# Nanobody substitutions against a RelE/StbE toxin

A lone histidine, set in a helix among leucines, alanines and polar side chains, marked the binding site on the RelE/StbE replicon stabilization toxin from Gammaproteobacteria. The binder was a nanobody, numbered here sequentially along its chain rather than by an antibody scheme. All structures and binding effects below were computed, not measured.

Target sequence: MYKLTYKKSALKALQKIPKAQALKMHQELTAMAQAPYAYKGDWKPMKGQPFWRLRRGSYRAICSIDNGELVVLVLKVGARGDVYK

Starting nanobody: QVQLVESGGGLVQPGGSLRLSCAASGITFSESIMGWYRQAPGKQRELVARSFPFYPPIYADSVKGRFTISRDNDKSTVYLQMNSLKPEDTAVYYCNIEYLNLRAAGVIYSWGQGTQVTVSS

In silico complex, binder last:
């Protein structure tokens, strides 16, 4: 089991999204932190970088894993840029 | 201030059953992740079961099929039903609460005082 922590910028990003989505993201991150190398959700290492990415709907959390600690570095909203017709 | 009060521990023979309760106050229980942990003498505290508001519960492999975690949001209480108890289940059982507090920009963790479960003939 890994200890889950957030960087300040990631916490601020959680404050800017709907509360229900922030709670669901936190709960999925907490569930994943039980065994991050065995988690079966949309959780993958980032190619060429020492980070991992959890995707949940339009939200992404970029994390580092070190010595029993899982740190959420960035929370992003996936924006789909449509060119207006 | 968060308060957690465990109850329901006791002495039981192997094969018996107990139901643990943990009543929470001072926090939004329905949004909180609740857990049961246990610690036997001389051992590290280990996860037994975890209840999520929006995800299925998680169990330690050693208790799957024997223990069931449940919650009652109206009573702000989490339960652990323990069936087919074994001497290896002897431990102090602790309730834990984890709450994401968006206003305070942090995660709150709190532990109960523990309740003793002893499985012995």
């Amino acid at each position: 089991m890994y200890k889950l922590t957030y960087k300040k910028s990631a916490l601020k990003a959680l404050q800017k999204i709907p509360k229900a989505q922030a709670l669901k993201m936190h709960q999925e991150l907490t569930a994943m932190a039980q065994a991050p190398y065995a988690y079966k959700g949309d959780w993958k290492p980032m190619k060429g970088q020492p980070f991992w990415r959890l995707r949940r709907g339009s939200y992404r959390a970029i994390c580092s894993i070190d010595n029993g600690e899982l740190v959420v570095l960035v929370l992003k909203v996936g924006a789909r840029g449509d060119v207006y017709k | 201030q968060v308060q957690l009060v465990e109850s329901g521990g006791g002495l039981v023979q192997p094969g018996g059953s107990l139901r643990l309760s943990c009543a929470a106050s001072g926090i939004t229980f329905s949004e909180s992740i609740m857990g049961w942990y246990r610690q036997a003498p001389g051992k590290q505290r280990e996860l037994v079961a975890r209840s999520f508001p929006f995800y299925p519960p998680i169990y330690a492999d050693s208790v799957k099929g024997r223990f069931t975690i449940s919650r009652d949001n109206d009573k702000s209480t989490v339960y652990l039903q323990m069936n087919s108890l074994k001497p290896e289940d002897t431990a102090v059982y602790y309730c834990n609460i984890e709450y994401l507090n968006l206003r305070a920009a942090g995660v709150i963790y709190s532990w109960g005082q523990g309740t003793q479960v002893t499985v012995s003939s």

Each round tested substitutions in the working design, the best nanobody up to that point.

## Round 1: Val107→Tyr

Val107 in CDR3 packed against target Tyr6 and His26. Versus the working design, Val107→Tyr was predicted to bind worse and was dropped. The variant found no reliable pose, perhaps because the ring was too bulky for the space valine filled.

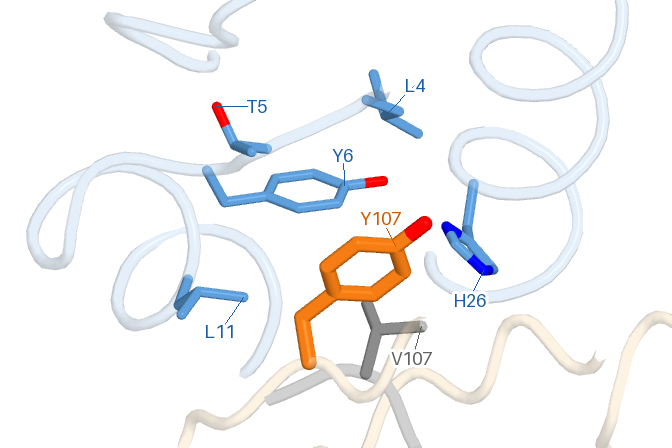
Val107→Tyr near target Tyr6, Leu11 and His26, with the old side chain gray, the new one orange and target residues blue. Dashes in these pictures mark polar contacts in a single prediction; only those that persist from model to model count as bonds in the text.

## Round 2: Arg103→Met

Arg103 in CDR3 only grazed target Gln15. Following Arg103→Met, predicted binding was essentially unaltered, and arginine stayed. Methionine made the same marginal contact, suggesting that this side chain contributed little.

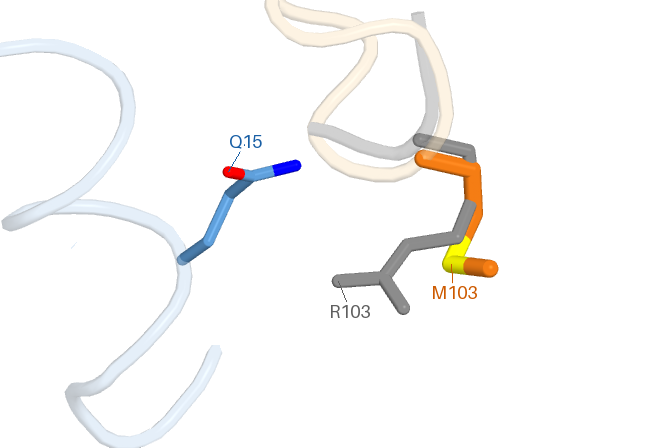
Arg103→Met beside target Gln15.

## Round 3: Pro53→Arg

Pro53 in CDR2 rested on target Gln27. As a variant of the working design, Pro53→Arg was modelled as about equally effective and was not kept. Arg53 and binder Glu31 each gained a backbone hydrogen bond to that glutamine, possibly only offsetting the loss of proline's packing and rigidity.

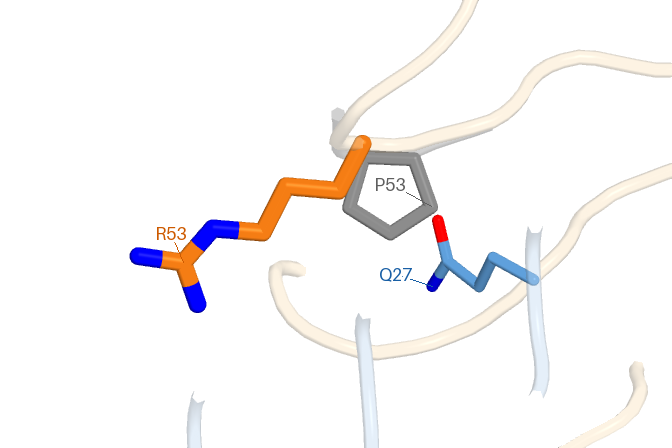
Pro53→Arg beside target Gln27.

## Round 4: Tyr55→Phe

Tyr55 in CDR2 lay against target Gln27 and Glu28. The computed verdict on Tyr55→Phe was a neutral change, so tyrosine remained. Phenylalanine kept the same packing, implying that the hydroxyl was dispensable.

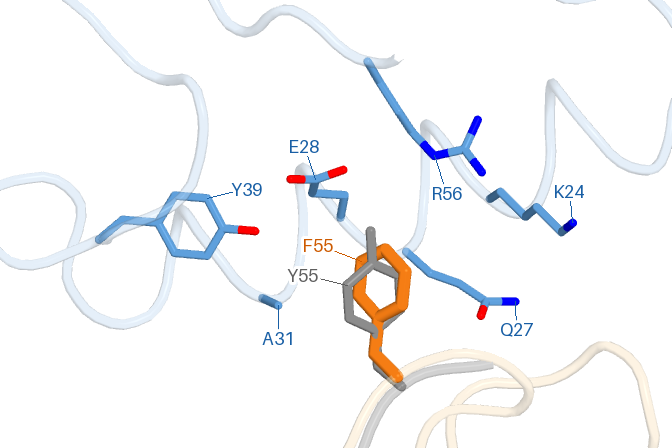
Tyr55→Phe among target Gln27, Glu28 and Ala31.

## Round 5: Tyr55→Arg

The same tyrosine, lying on target Gln27 and Glu28, was next replaced with arginine. Carrying Tyr55→Arg, the nanobody was predicted to bind more strongly, and it became the working design. Arg55 retained that packing, reached target Ala31 and formed a salt bridge with target Glu28. Complementing the acid, which neither aromatic ring could do, probably explained the gain.

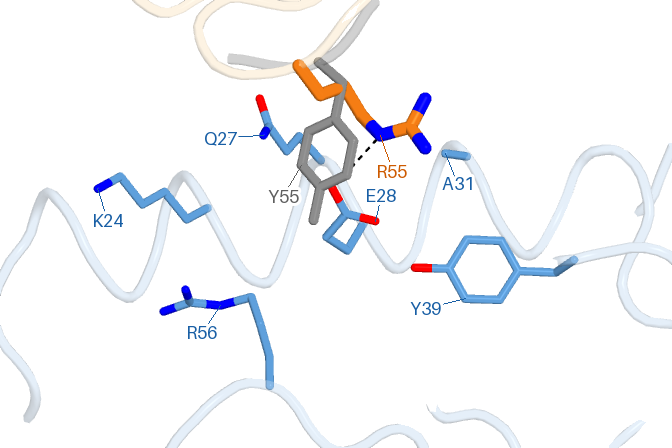
Tyr55→Arg among target Gln27, Glu28 and Tyr39.

## Round 6: Glu31→Phe

Glu31 in CDR1 formed a salt bridge with target Lys19 and packed on target Leu23. Glu31→Phe was expected to leave the nanobody far less able to bind and was discarded. No dependable pose emerged. Losing the charge pair while forcing in a large ring was a plausible cause.

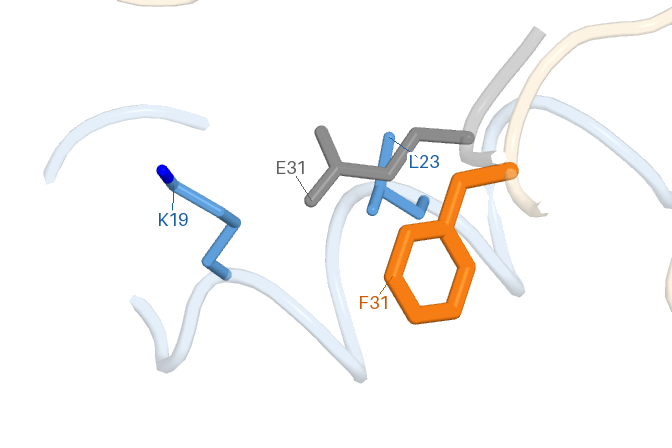
Glu31→Phe near target Lys19 and Leu23.

## Round 7: Ile33→Gln, Arg55→Ser and Gly106→Asp

Ile33 in CDR1 packed on target Gln27 and Thr30, Arg55 paired with target Glu28, and Gly106 in CDR3 brushed target Leu11. Versus the working design, the combination was predicted to bind far worse and was dropped.

Gln33 kept its packing and hydrogen-bonded to target Thr30, Ser55 hydrogen-bonded to target Gln27, and Asp106 remained peripheral. However, the salt bridge disappeared, as did the bond from binder Glu98 to target His26. The new hydrogen bonds apparently did not compensate, though no single substitution could be blamed.

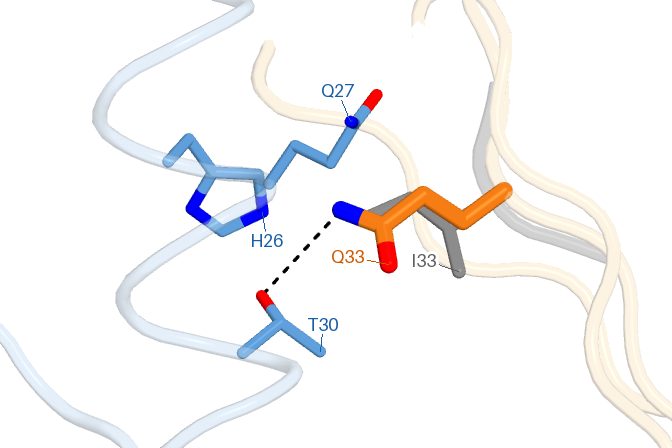
Ile33→Gln near target His26, Gln27 and Thr30.

## Round 8: Glu98→Asp

Glu98 in CDR3 hydrogen-bonded to target His26 and Thr30. Following Glu98→Asp, predicted binding was enhanced, and the substitution joined the working design. Asp98 bonded only to the histidine, so the contacts alone did not explain the gain. The shorter acid may have fitted with less strain.

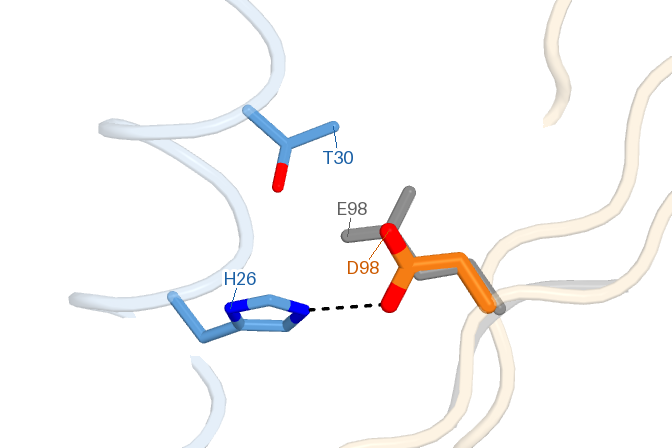
Glu98→Asp near target His26 and Thr30.

## Round 9: Leu102→Trp

Leu102 in CDR3 packed on target Leu14, Lys19 and Ala22 and made a backbone hydrogen bond to target Gln15. As a variant of the working design, Leu102→Trp was modelled as a comparable binder and was not adopted. Tryptophan hydrogen-bonded to the backbone of target Leu14 and Ile17 and lay on target Gln15 and Lys19, while binder Arg103 took over the backbone bond. The exchange seemed roughly even.

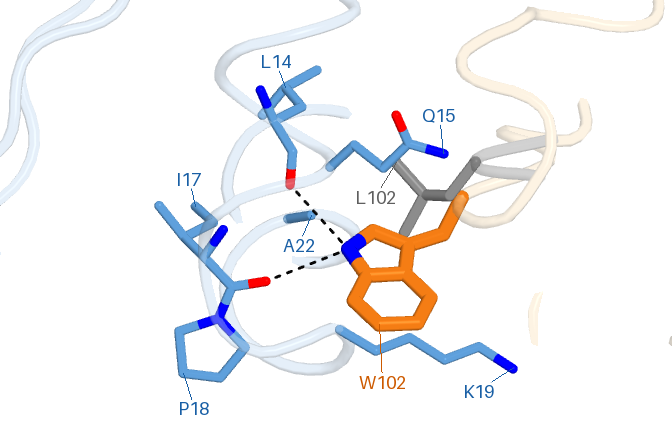
Leu102→Trp among target Leu14, Gln15, Ile17 and Lys19.

## Round 10: Leu100→Ser

Leu100 in CDR3 nestled among target Leu14, Ala22, Leu23 and His26. The computed verdict on Leu100→Ser was a large setback, so leucine stayed. The variant could not be placed with confidence. A small polar serine probably left this largely hydrophobic patch unfilled.

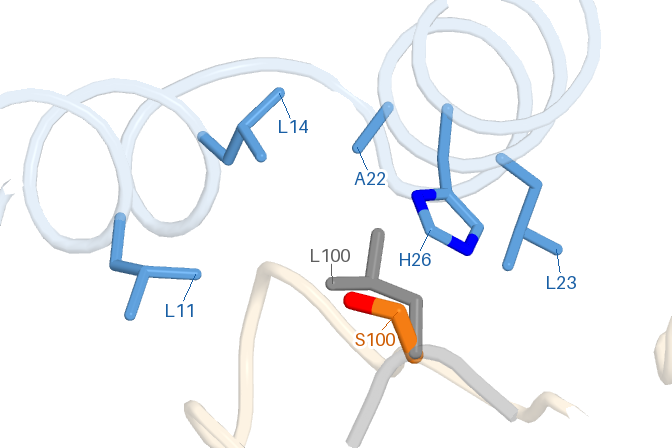
Leu100→Ser laid onto the earlier design's pose, near target Leu14, Ala22, Leu23 and His26.

## Round 11: Phe52→Asn

Phe52 in CDR2 covered target Gln27, Thr30 and Ala31. Carrying Phe52→Asn, the nanobody was predicted to be a far weaker binder and was set aside. No reliable pose was found, presumably because a short amide could not replace the ring's broad nonpolar contact with the helix.

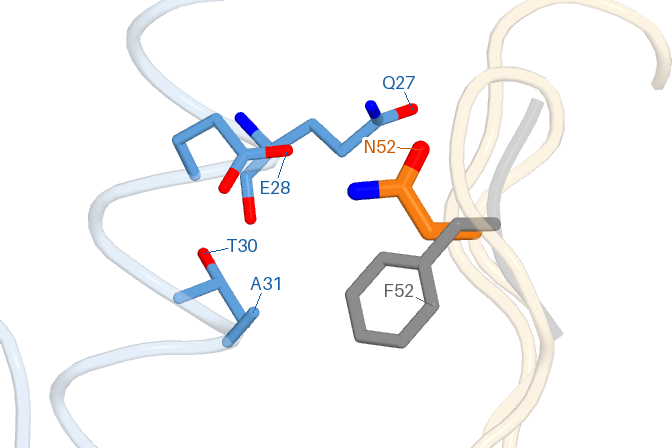
Phe52→Asn laid onto the earlier design's pose, near target Gln27, Thr30 and Ala31.

## Round 12: Phe52→Thr

Threonine was then tried in place of the ring covering target Gln27, Thr30 and Ala31. Phe52→Thr was expected to leave the nanobody much less able to bind and was rejected. Thr52 reached only the glutamine, and binder Phe54 lost its packing and backbone hydrogen bond there. The ring at 52 may therefore also have positioned its neighbour.

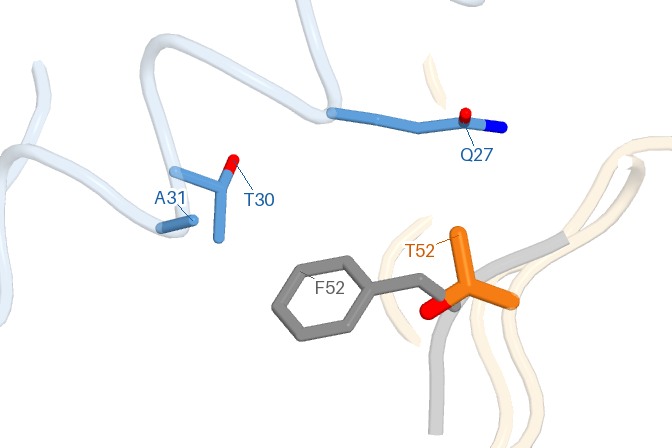
Phe52→Thr near target Gln27, Thr30 and Ala31.

## Round 13: Phe52→Ile

Isoleucine next replaced Phe52 over the same stretch of target helix. Versus the working design, Phe52→Ile was predicted to bind worse and was dropped. Ile52 preserved the packing partners, but binder Phe54 lost contact with target Leu23 and Lys24 and its backbone bond to target Gln27. Hydrophobic bulk seemed to soften the loss relative to asparagine and threonine, without reproducing the ring's shape.

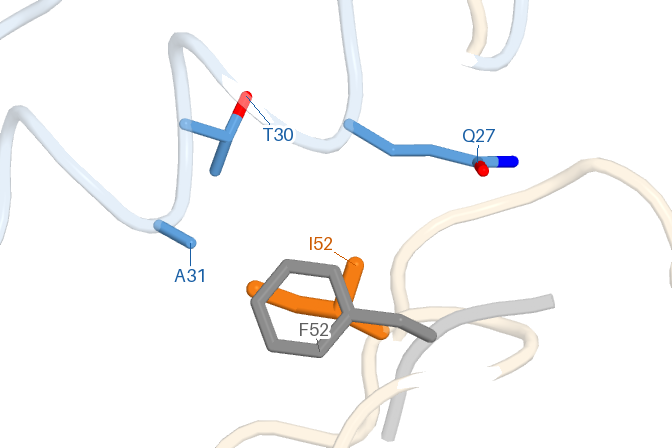
Phe52→Ile near target Gln27, Thr30 and Ala31.

## Round 14: Glu31→Ile

Glu31 still paired with target Lys19 and touched target Leu23. Following Glu31→Ile, predicted binding was reduced, so glutamate was retained. Isoleucine kept the leucine contact but lost the salt bridge. Together with the phenylalanine result, this suggested that the negative charge mattered.

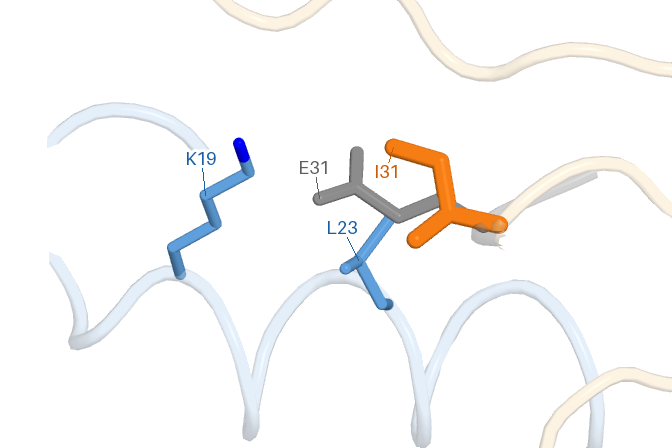
Glu31→Ile near target Lys19 and Leu23.

## Round 15: Arg50→Trp

Arg50 in CDR2 skimmed target Met1, Thr30 and Gln34. As a variant of the working design, Arg50→Trp was modelled as about equally effective and was not kept. Tryptophan packed against each of those residues, and the contacts did not reveal why this brought no benefit.

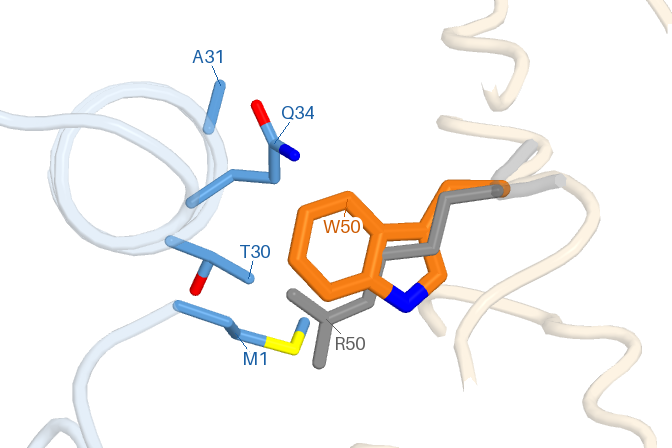
Arg50→Trp near target Met1, Thr30 and Gln34.

## Round 16: Asp98→Ala

Asp98 hydrogen-bonded to target His26. The computed verdict on Asp98→Ala was a large setback, and aspartate stayed. Alanine hardly reached the histidine, and a new bond from binder Tyr109 to the backbone of target Leu4 apparently could not compensate. Both acids tried at 98 had bonded to His26, suggesting that it needed a polar partner.

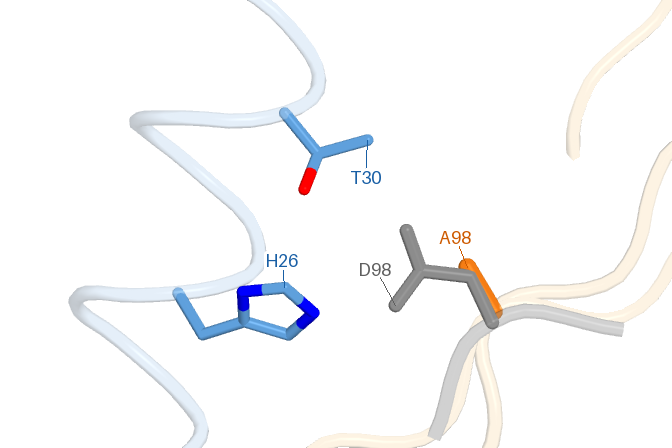
Asp98→Ala near target His26 and Thr30.

## Round 17: Ile58→Arg, Leu102→Val and Tyr109→Arg

Ile58 in CDR2 packed on target Ala31, Leu102 lay on target Leu14, Lys19 and Ala22, and Tyr109 in CDR3 grazed target Met1. Carrying these substitutions, the nanobody was predicted to bind more strongly, and it became the working design.

Arg58 made little contact, while Val102 packed on target Gln15 and kept the backbone bond to it. Arg109 hydrogen-bonded to the backbone of target Leu4, despite the nearby like charge of target Lys3. Elsewhere, binder Arg55 bonded to target Tyr39, Arg103 gained a backbone bond to target Gln15, and Ala105 packed on target Leu11. These additions may have outweighed the lost packing, but no substitution could be credited individually.

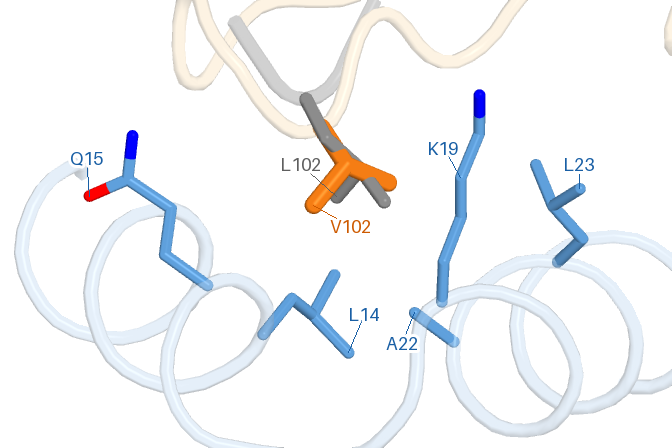
Leu102→Val near target Leu14, Gln15, Lys19 and Ala22.

## The final design

The best design overall carried Tyr55→Arg, Ile58→Arg, Glu98→Asp, Leu102→Val and Tyr109→Arg. It was predicted to bind far better than the starting nanobody, with a confidently modelled interface.

Final nanobody: QVQLVESGGGLVQPGGSLRLSCAASGITFSESIMGWYRQAPGKQRELVARSFPFRPPRYADSVKGRFTISRDNDKSTVYLQMNSLKPEDTAVYYCNIDYLNVRAAGVIRSWGQGTQVTVSS

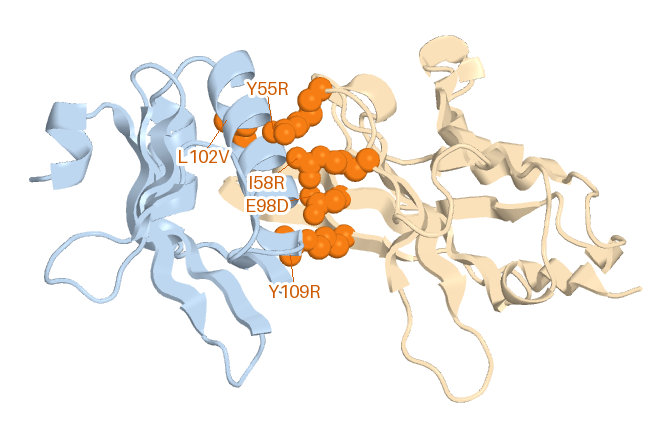
The final complex, with the target pale blue, the binder pale orange and side chains that differ from the start as orange spheres.

## What this target wanted from a binder

The predictions favored a binder built around the target helix bearing His26. They preferred a short acid at binder position 98 to meet that histidine, leucine at 100 for the adjoining hydrophobic patch, and compact valine at 107. Phenylalanine at 52, alongside Phe54, covered the surface around target Gln27, and glutamate at 31 matched target Lys19. Arginine was favored at 55, near target Glu28 and Tyr39, although its salt bridge was absent from the final model.

Binder positions 50, 53, 102 and 103 tolerated quite different side chains, and extra contacts there did not by themselves improve predicted binding. The predictions argued against removing the acids at 31 or 98, putting small polar residues at 52 or 100, trading the ring at 52 for isoleucine, and enlarging 107 to tyrosine.